Scientist: How does a nanobody grip a helical surface crowded with lysines and arginines, with only scattered nonpolar patches? The target is known as coil containing protein.

Target sequence: MKKYPQEKFNSVNQYMNELEETIEILELEISRLKIWRNENFFHNGTAIGHMNMEYRTRLKKEVARLREELKDRDETRKLFDSTYEK

Starting nanobody, numbered sequentially rather than by an antibody scheme: QVQLQESGGGLVQAGGSLRLSCAVSGSTSGIDNMDWYRQAPGKQRELVASLASSGTTGYADSVKGRFTITRDNAKNTVYLQMNSLKPEDTAVYYCHADYDVRARYIEDFDYWGQGTQVTVSS

Here is the predicted structure of the unmutated complex.
């Protein structure tokens, strides 16, 4: 069992907060690109349209990745909590 | 689990018509857009038609006026009516469901059907 000092526990919490903030920013950008797509469909068959939709797809995959990492870090925090009583 | 099942492809003479169907099994809640894409040999997959949850439709310039995307909510099915077909329309056609990122948890924001071949002979 890995034991965490207080300094490492605080770093995990800070990193998780940063992940959550990043996820929110990406979710807003994904929403903005959806709105753009629906308002500017005539561009969707163009090089710019393809680039924007590919970018949106990459952002969705990044959100999924970050959500998985957040889940992994939360498990680390729970292990820390079970190891140190307070 | 969401699955998309396409049907209606085949061989048709230039000037003819086909109707493609895409049946959605599983939850349709949270779908932002239902789309039809196509991919001709050696080419990049391209967006052909799109139907937003609002009912707004959009079409590639190459098919505008000839293709129509519609939805039957009772059957959870989206259609692509293709009229005045040209040899240039020959491709594998794919149905695509684009889910809101908040409606799905993991990589399940984009669902694709298996594709259906449309071949237009001159």
């Amino acid at each position: 069992m890995k034991k965490y000092p207080q300094e490492k526990f605080n770093s995990v919490n800070q990193y998780m907060n940063e992940l959550e903030e990043t996820i929110e920013i990406l979710e807003l950008e994904i929403s903005r690109l959806k709105i753009w797509r629906n308002e500017n469909f005539f561009h969707n068959g163009t090089a710019i349209g393809h680039m924007n939709m590919e970018y949106r797809t990459r952002l969705k995959k990044e959100v999924a990745r970050l959500r998985e990492e957040l889940k992994d870090r939360d498990e680390t925090r729970k292990l820390f909590d079970s190891t140190y009583e307070k | 689990q969401v699955q998309l099942q396409e049907s209606g492809g085949g061989l048709v003479q230039a000037g003819g018509s086909l109707r493609l169907s895409c049946a959605v099994s599983g939850s349709t809640s949270g779908i932002d857009n239902m789309d039809w894409y196509r991919q001709a040999p050696g080419k990049q997959r391209e967006l052909v038609a799109s139907l937003a949850s609002s009912g707004t439709t959009g079409y590639a310039d190459s098919v505008k006026g000839r293709f129509t995307i519609t939805r039957d909510n009772a059957k959870n099915t989206v259609y692509l009516q293709m009229n005045s077909l040209k040899p240039e329309d020959t491709a594998v056609y794919y149905c695509h469901a684009d889910y809101d990122v908040r409606a799905r948890y993991i990589e399940d924001f984009d669902y694709w059907g298996q594709g259906t071949q449309v071949t237009v002979s001159s």

Colleague: It starts with aspartates facing those positive charges, while its Leu47 covers target Phe41 and its Val101 lies against target Ile30 and Val63. All structures and outcomes here are computed predictions, not measurements.

Scientist: What does the nanobody mutation Tyr99→Phe do in CDR3?

Colleague: It gives a poorer predicted binder. Tyr99 only grazes target Lys60, yet without its hydroxyl no reliable complex emerges. That faint contact doesn't explain the loss.

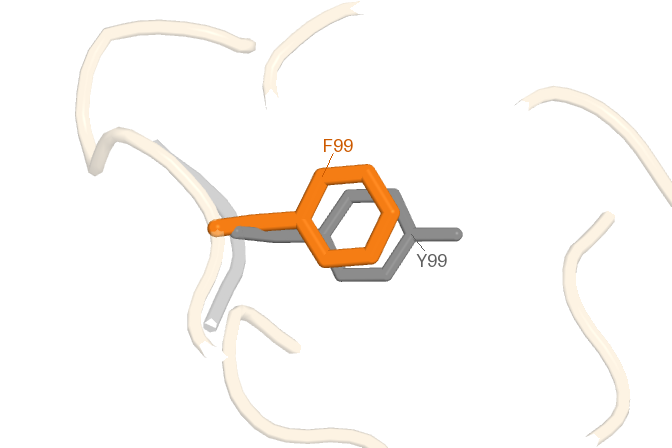
Tyr99→Phe, with no target residue near enough to draw; close-ups show old side chains gray, new ones orange and target residues blue. Only one of the repeated predictions is pictured each time, with dashes for its possible hydrogen bonds; the description keeps to bonds found in a majority of the models.

Scientist: And Asn33→Ser + Tyr105→Asp, in CDR1 and CDR3?

Colleague: The pair is predicted to be neutral. Asn33 rests against target Arg37 and hydrogen-bonds to Asn38; the shorter serine bonds to Arg37 instead, perhaps an even trade. Neither residue at 105 engages the target steadily. The parent sequence stays.

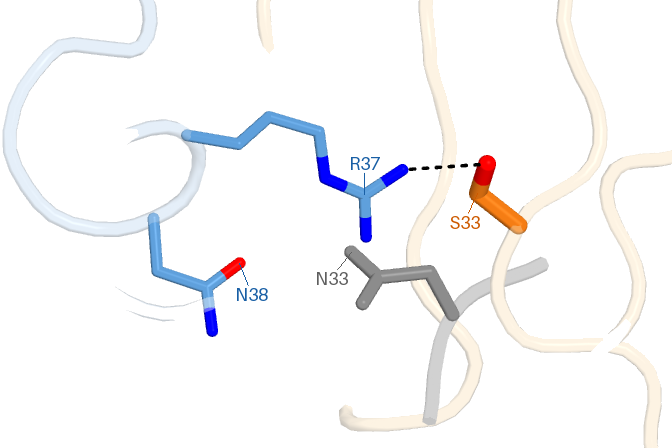
Asn33→Ser beside target Arg37 and Asn38.

Scientist: What about Tyr105→Trp + Phe109→Ala in CDR3?

Colleague: That variant ranks lower, and its placement is uncertain. Phe109 lies against target Lys60, whose long carbon chain alanine could scarcely cover. That may be the cost, though the tryptophan isn't tested separately.

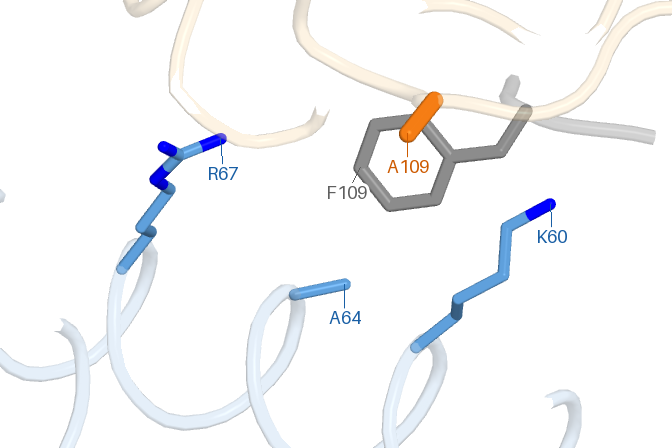
Phe109→Ala near target Lys60, Ala64 and Arg67.

Scientist: Asp35→Trp + Tyr59→Thr + Phe109→Leu, one in each CDR?

Colleague: Predicted binding is far weaker, with no dependable pose. The nanobody gives up Asp35's salt bridge to target Arg37, Tyr59's light touch on Phe41 and the ring against Lys60. Any of these could contribute.

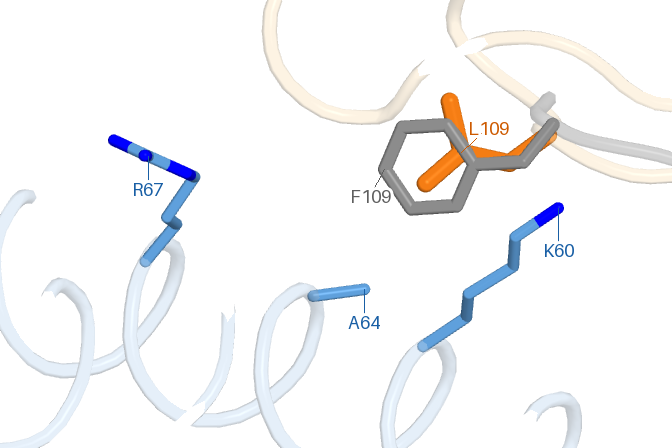
Phe109→Leu near target Lys60, Ala64 and Arg67.

Scientist: How does Glu107→His + Phe109→Val fare?

Colleague: It is predicted to be deleterious, and the docking is unresolved. Glu107 merely brushes target Ala64, but replacing it removes negative charge near a positive surface, and valine probably covers Lys60 less well than a ring.

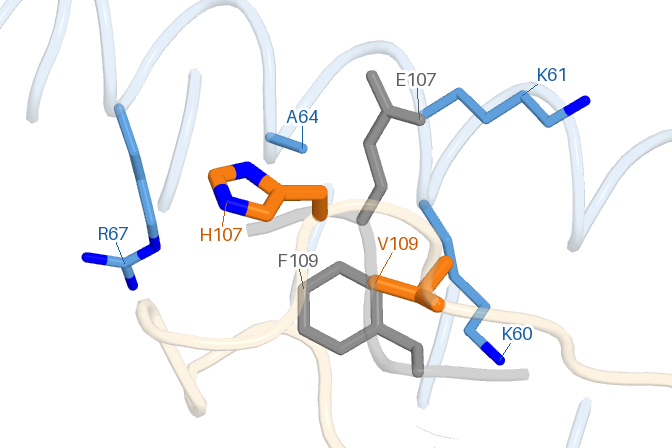
Glu107→His + Phe109→Val near target Lys60, Lys61, Ala64 and Arg67.

Scientist: Then Asp32→Glu + Asp35→Leu + Phe109→Tyr?

Colleague: It ranks far lower and has no trustworthy pose. In CDR1, Asp32 pairs with target Lys34 and Arg56, and glutamate changes its reach. Leucine cannot pair with Arg37, while tyrosine keeps the ring at 109. Their effects can't be separated.

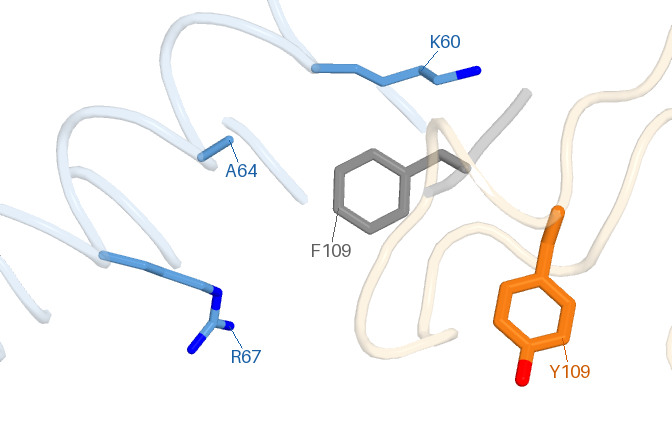
Phe109→Tyr near target Lys60, Ala64 and Arg67.

Scientist: And Asp35→Ile alone?

Colleague: It is predicted to weaken binding, leaving the complex ill-defined. Isoleucine, like tryptophan and leucine, has no charge to offer target Arg37, so that salt bridge probably matters in the starting design.

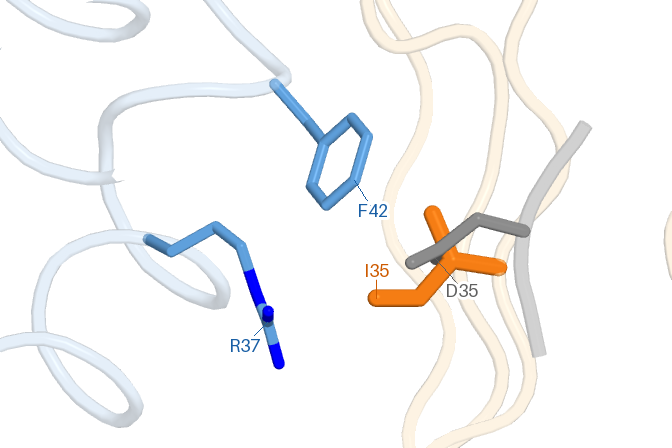
Asp35→Ile near target Arg37 and Phe42.

Scientist: What happens with Asp32→Tyr + Gly58→Val?

Colleague: This is a much poorer predicted binder, with no settled orientation. Tyrosine forfeits the salt bridges to target Lys34 and Arg56. Valine adds a branched side chain in CDR2, where glycine skims target Phe41; its share is unclear.

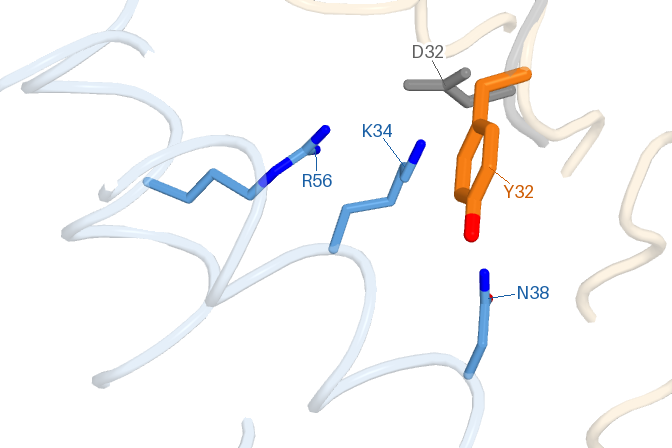
Asp32→Tyr laid onto the parent's pose, with target Lys34, Asn38 and Arg56.

Scientist: How about Gly58→Leu + Phe109→Tyr?

Colleague: Predicted binding is far stronger, and this becomes the parent sequence. Leu58 nestles against target Asn38 and Phe41, which glycine hardly reached. Tyr109 extends from target Lys60 onto Val63 and Ala64, and makes a backbone hydrogen bond with Lys60. Both plausibly bury more nonpolar surface, though neither is isolated. Elsewhere, binder Asn33 shifts to target Lys34, and framework Gln44 and Leu47 gain contacts with target His50 and Asn44, respectively.

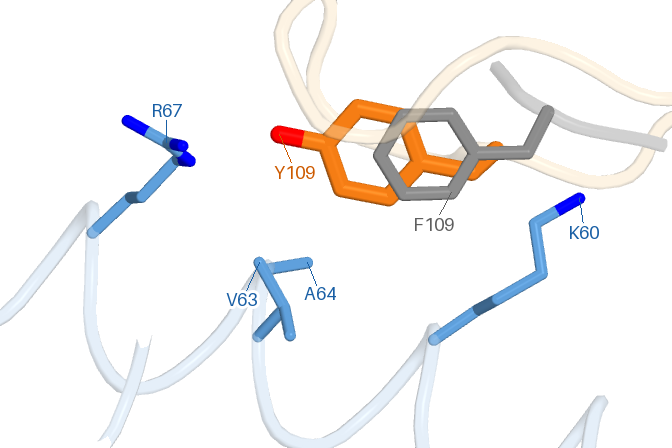
Phe109→Tyr with target Lys60, Val63, Ala64 and Arg67.

Scientist: From there, Leu58→Tyr + Arg102→Thr + Asp110→Glu?

Colleague: The variant ranks far lower and cannot be placed reliably. Tyrosine may fit poorly where leucine meets target Asn38 and Phe41. In CDR3, the arginine touching target Glu27 goes, and the acid paired with Lys60 lengthens.

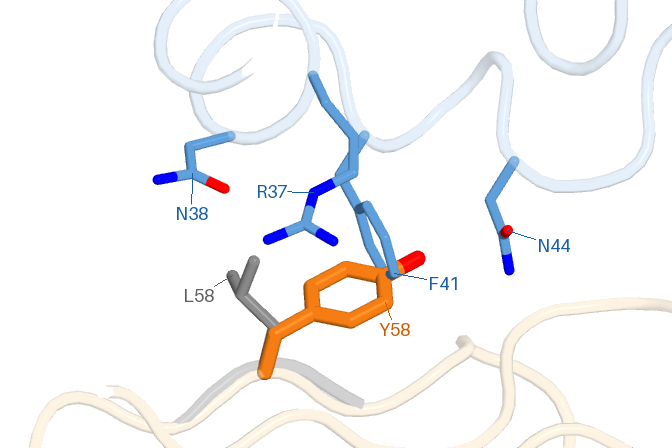
Leu58→Tyr laid onto the parent's pose, with target Arg37, Asn38, Phe41 and Asn44.

Scientist: What does Asp98→Ala do?

Colleague: It is predicted to weaken binding greatly, and no credible pose remains. This CDR3 aspartate forms salt bridges with target Arg56 and Lys60. Alanine presumably leaves that cluster of positive charge uncompensated.

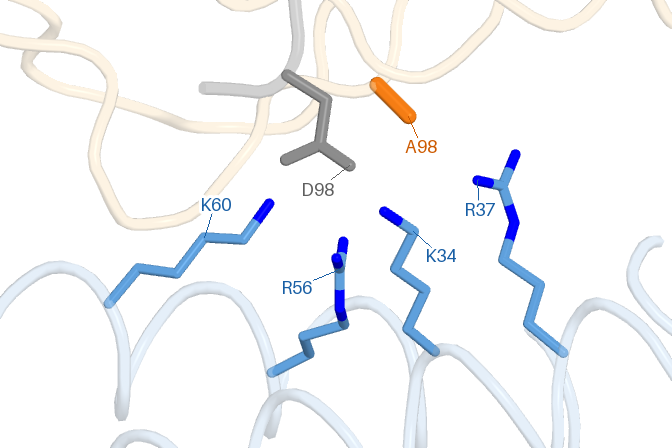
Asp98→Ala among target Lys34, Arg37, Arg56 and Lys60.

Scientist: And Asp32→Glu + Leu58→Gly + Val101→Thr?

Colleague: It is a poorer predicted binder. Glu32 keeps the salt bridge to target Lys34, but Gly58 loses Asn38 and Phe41. Thr101 hydrogen-bonds to target Glu27 and Arg67 while giving up valine's contact with Ile30. Added polar contacts, including binder Asp35 and Ser50 with target Arg37, apparently don't repay the lost packing.

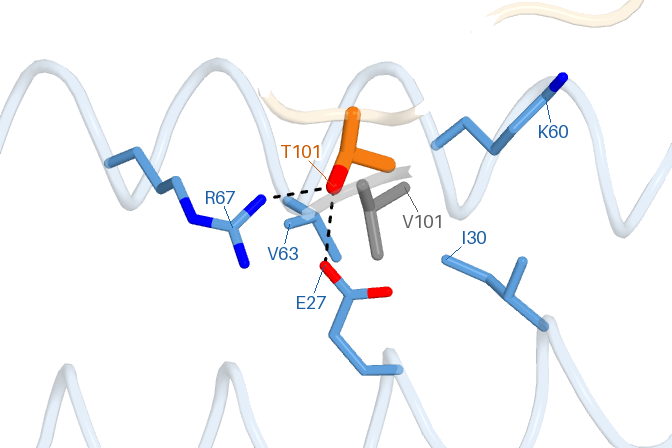
Val101→Thr with target Glu27, Ile30, Lys60, Val63 and Arg67.

Scientist: What about Asp32→Gln + Arg102→Gly + Asp110→Glu?

Colleague: Predicted binding is much weaker, with the arrangement in doubt. Glutamine lacks the charge for target Lys34, glycine has no side chain for Glu27, and glutamate may overshoot Lys60. Both variants with Glu110 also change Arg102, so the cause stays open.

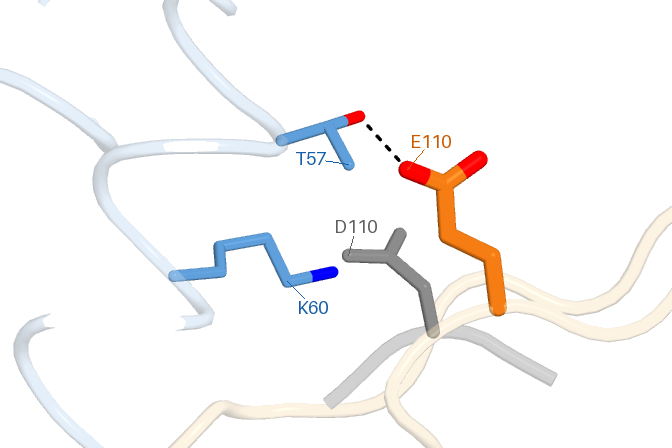
Asp110→Glu near target Thr57 and Lys60.

Scientist: And Ala103→Glu, in CDR3?

Colleague: It is predicted to be beneficial and is carried forward. Alanine has no lasting contact, and glutamate only brushes target Arg67, so the gain may come from general charge attraction. Binder Asp108 also gains a salt bridge to target Lys61, although binder Arg104 now sits near the like-charged Arg67.

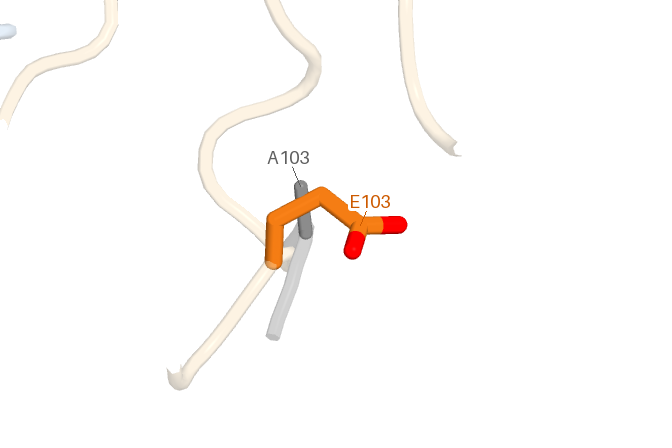
Ala103→Glu, with no target residue near enough to draw.

Scientist: How does Asn33→Thr + Tyr59→Met + Tyr99→Met compare?

Colleague: It ranks higher and becomes the parent sequence. Thr33 keeps the hydrogen bond to target Lys34 and now also leans against it. Met59 still skims target Phe41, and Met99 makes no steady contact. Binder Tyr37 gains target Met53, Asp98 gains Lys34 and Glu103 gains a backbone hydrogen bond with Arg67, while Tyr109 loses its backbone bond with Lys60. No single mutation can be credited.

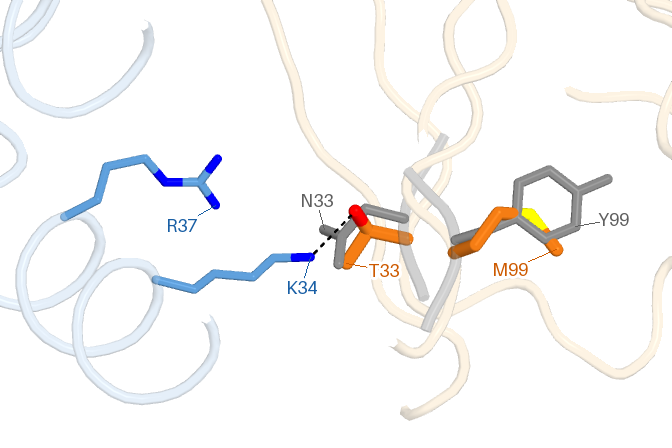
Asn33→Thr and Tyr99→Met, with target Lys34 and Arg37.

Scientist: What of Glu103→Pro + Tyr109→Ile + Asp110→Phe?

Colleague: The combination is predicted to be strongly deleterious, with no convincing complex. Proline constrains the backbone that bonds to target Arg67. Isoleucine replaces the ring spanning target Lys60, Val63 and Ala64, and phenylalanine removes a salt bridge to Lys60.

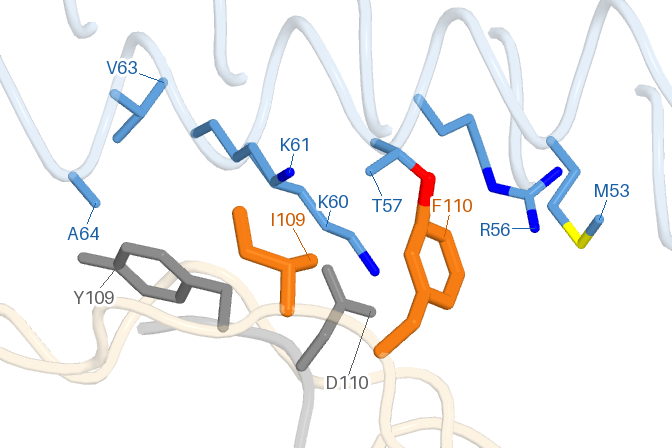
Tyr109→Ile and Asp110→Phe near target Thr57, Lys60, Val63 and Ala64.

Scientist: And Leu58→Gly + Met59→Tyr + Arg104→Tyr?

Colleague: That ranks far lower, and its binding mode is uncertain. Removing Arg104 should ease repulsion from target Arg67, and position 59 only grazes Phe41. Losing leucine's cover of target Asn38 and Phe41 is a plausible cause, as in the earlier Gly58 reversion, though it isn't isolated.

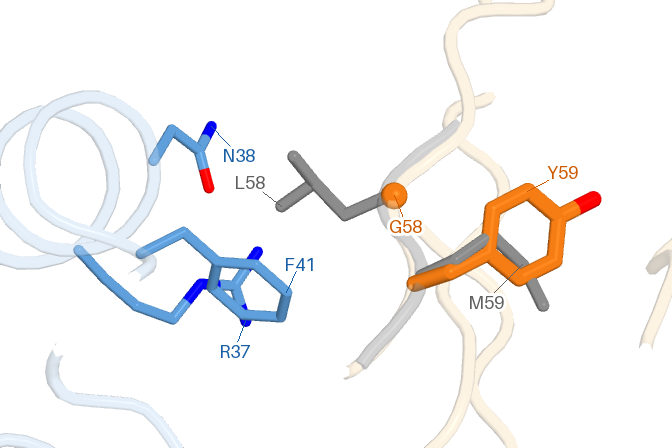
Leu58→Gly and Met59→Tyr laid onto the parent's pose, with target Arg37, Asn38 and Phe41.

Scientist: What does Val101→Arg do?

Colleague: It makes a far poorer predicted binder. Valine fits against target Glu27, Ile30 and Lys60, with a backbone hydrogen bond to Arg67. Arginine loses these contacts and brings positive charge close to Arg67, probably combining poor fit with repulsion. Binder Tyr37 also loses target Met53.

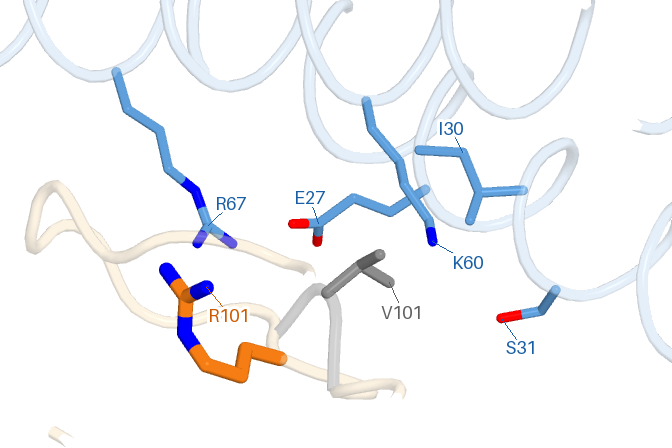
Val101→Arg among target Glu27, Ile30, Ser31, Lys60 and Arg67.

Scientist: Which design comes out best overall?

Colleague: The one carrying Asn33→Thr + Gly58→Leu + Tyr59→Met + Tyr99→Met + Ala103→Glu + Phe109→Tyr. It is a far better predicted binder than the start, with a confidently modelled interface.

Final sequence: QVQLQESGGGLVQAGGSLRLSCAVSGSTSGIDTMDWYRQAPGKQRELVASLASSGTTLMADSVKGRFTITRDNAKNTVYLQMNSLKPEDTAVYYCHADMDVRERYIEDYDYWGQGTQVTVSS

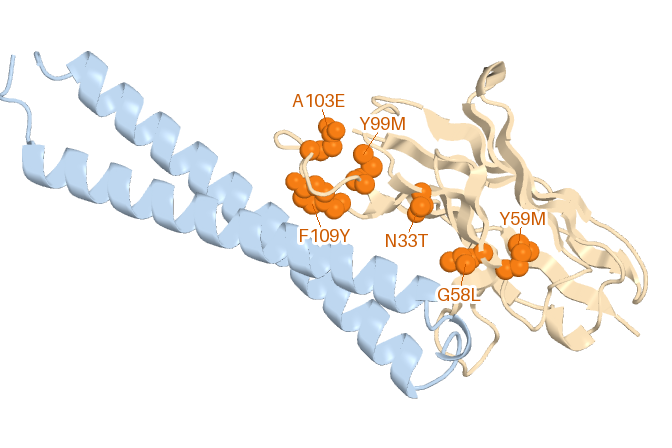
The final complex, with the target pale blue, the binder pale orange and side chains that differ from the start as orange spheres.

Scientist: So what does this target want from a binder?

Colleague: The predictions favor acids facing its positive charges, above all binder Asp98 among target Lys34, Arg56 and Lys60. Asp32 pairs with target Lys34, Asp108 with Lys61 and Asp110 with Lys60, and Glu103 helps near Arg67. Asp35 matters at the start, although its salt bridge is absent from the final model.

They also favor close-fitting side chains on the nonpolar patches: binder Leu47 and Leu58 on target Phe41, Val101 on Ile30, Tyr37 on Met53, and the Tyr109 ring across Lys60, Val63 and Ala64. Small, polar Thr33 suits target Lys34.

They disfavor stripping the charge from Asp35 or Asp98 and placing arginine at 101, near target Arg67. On evidence from combined mutations only, they also argue against glycine at 58 and against losing the ring at 109.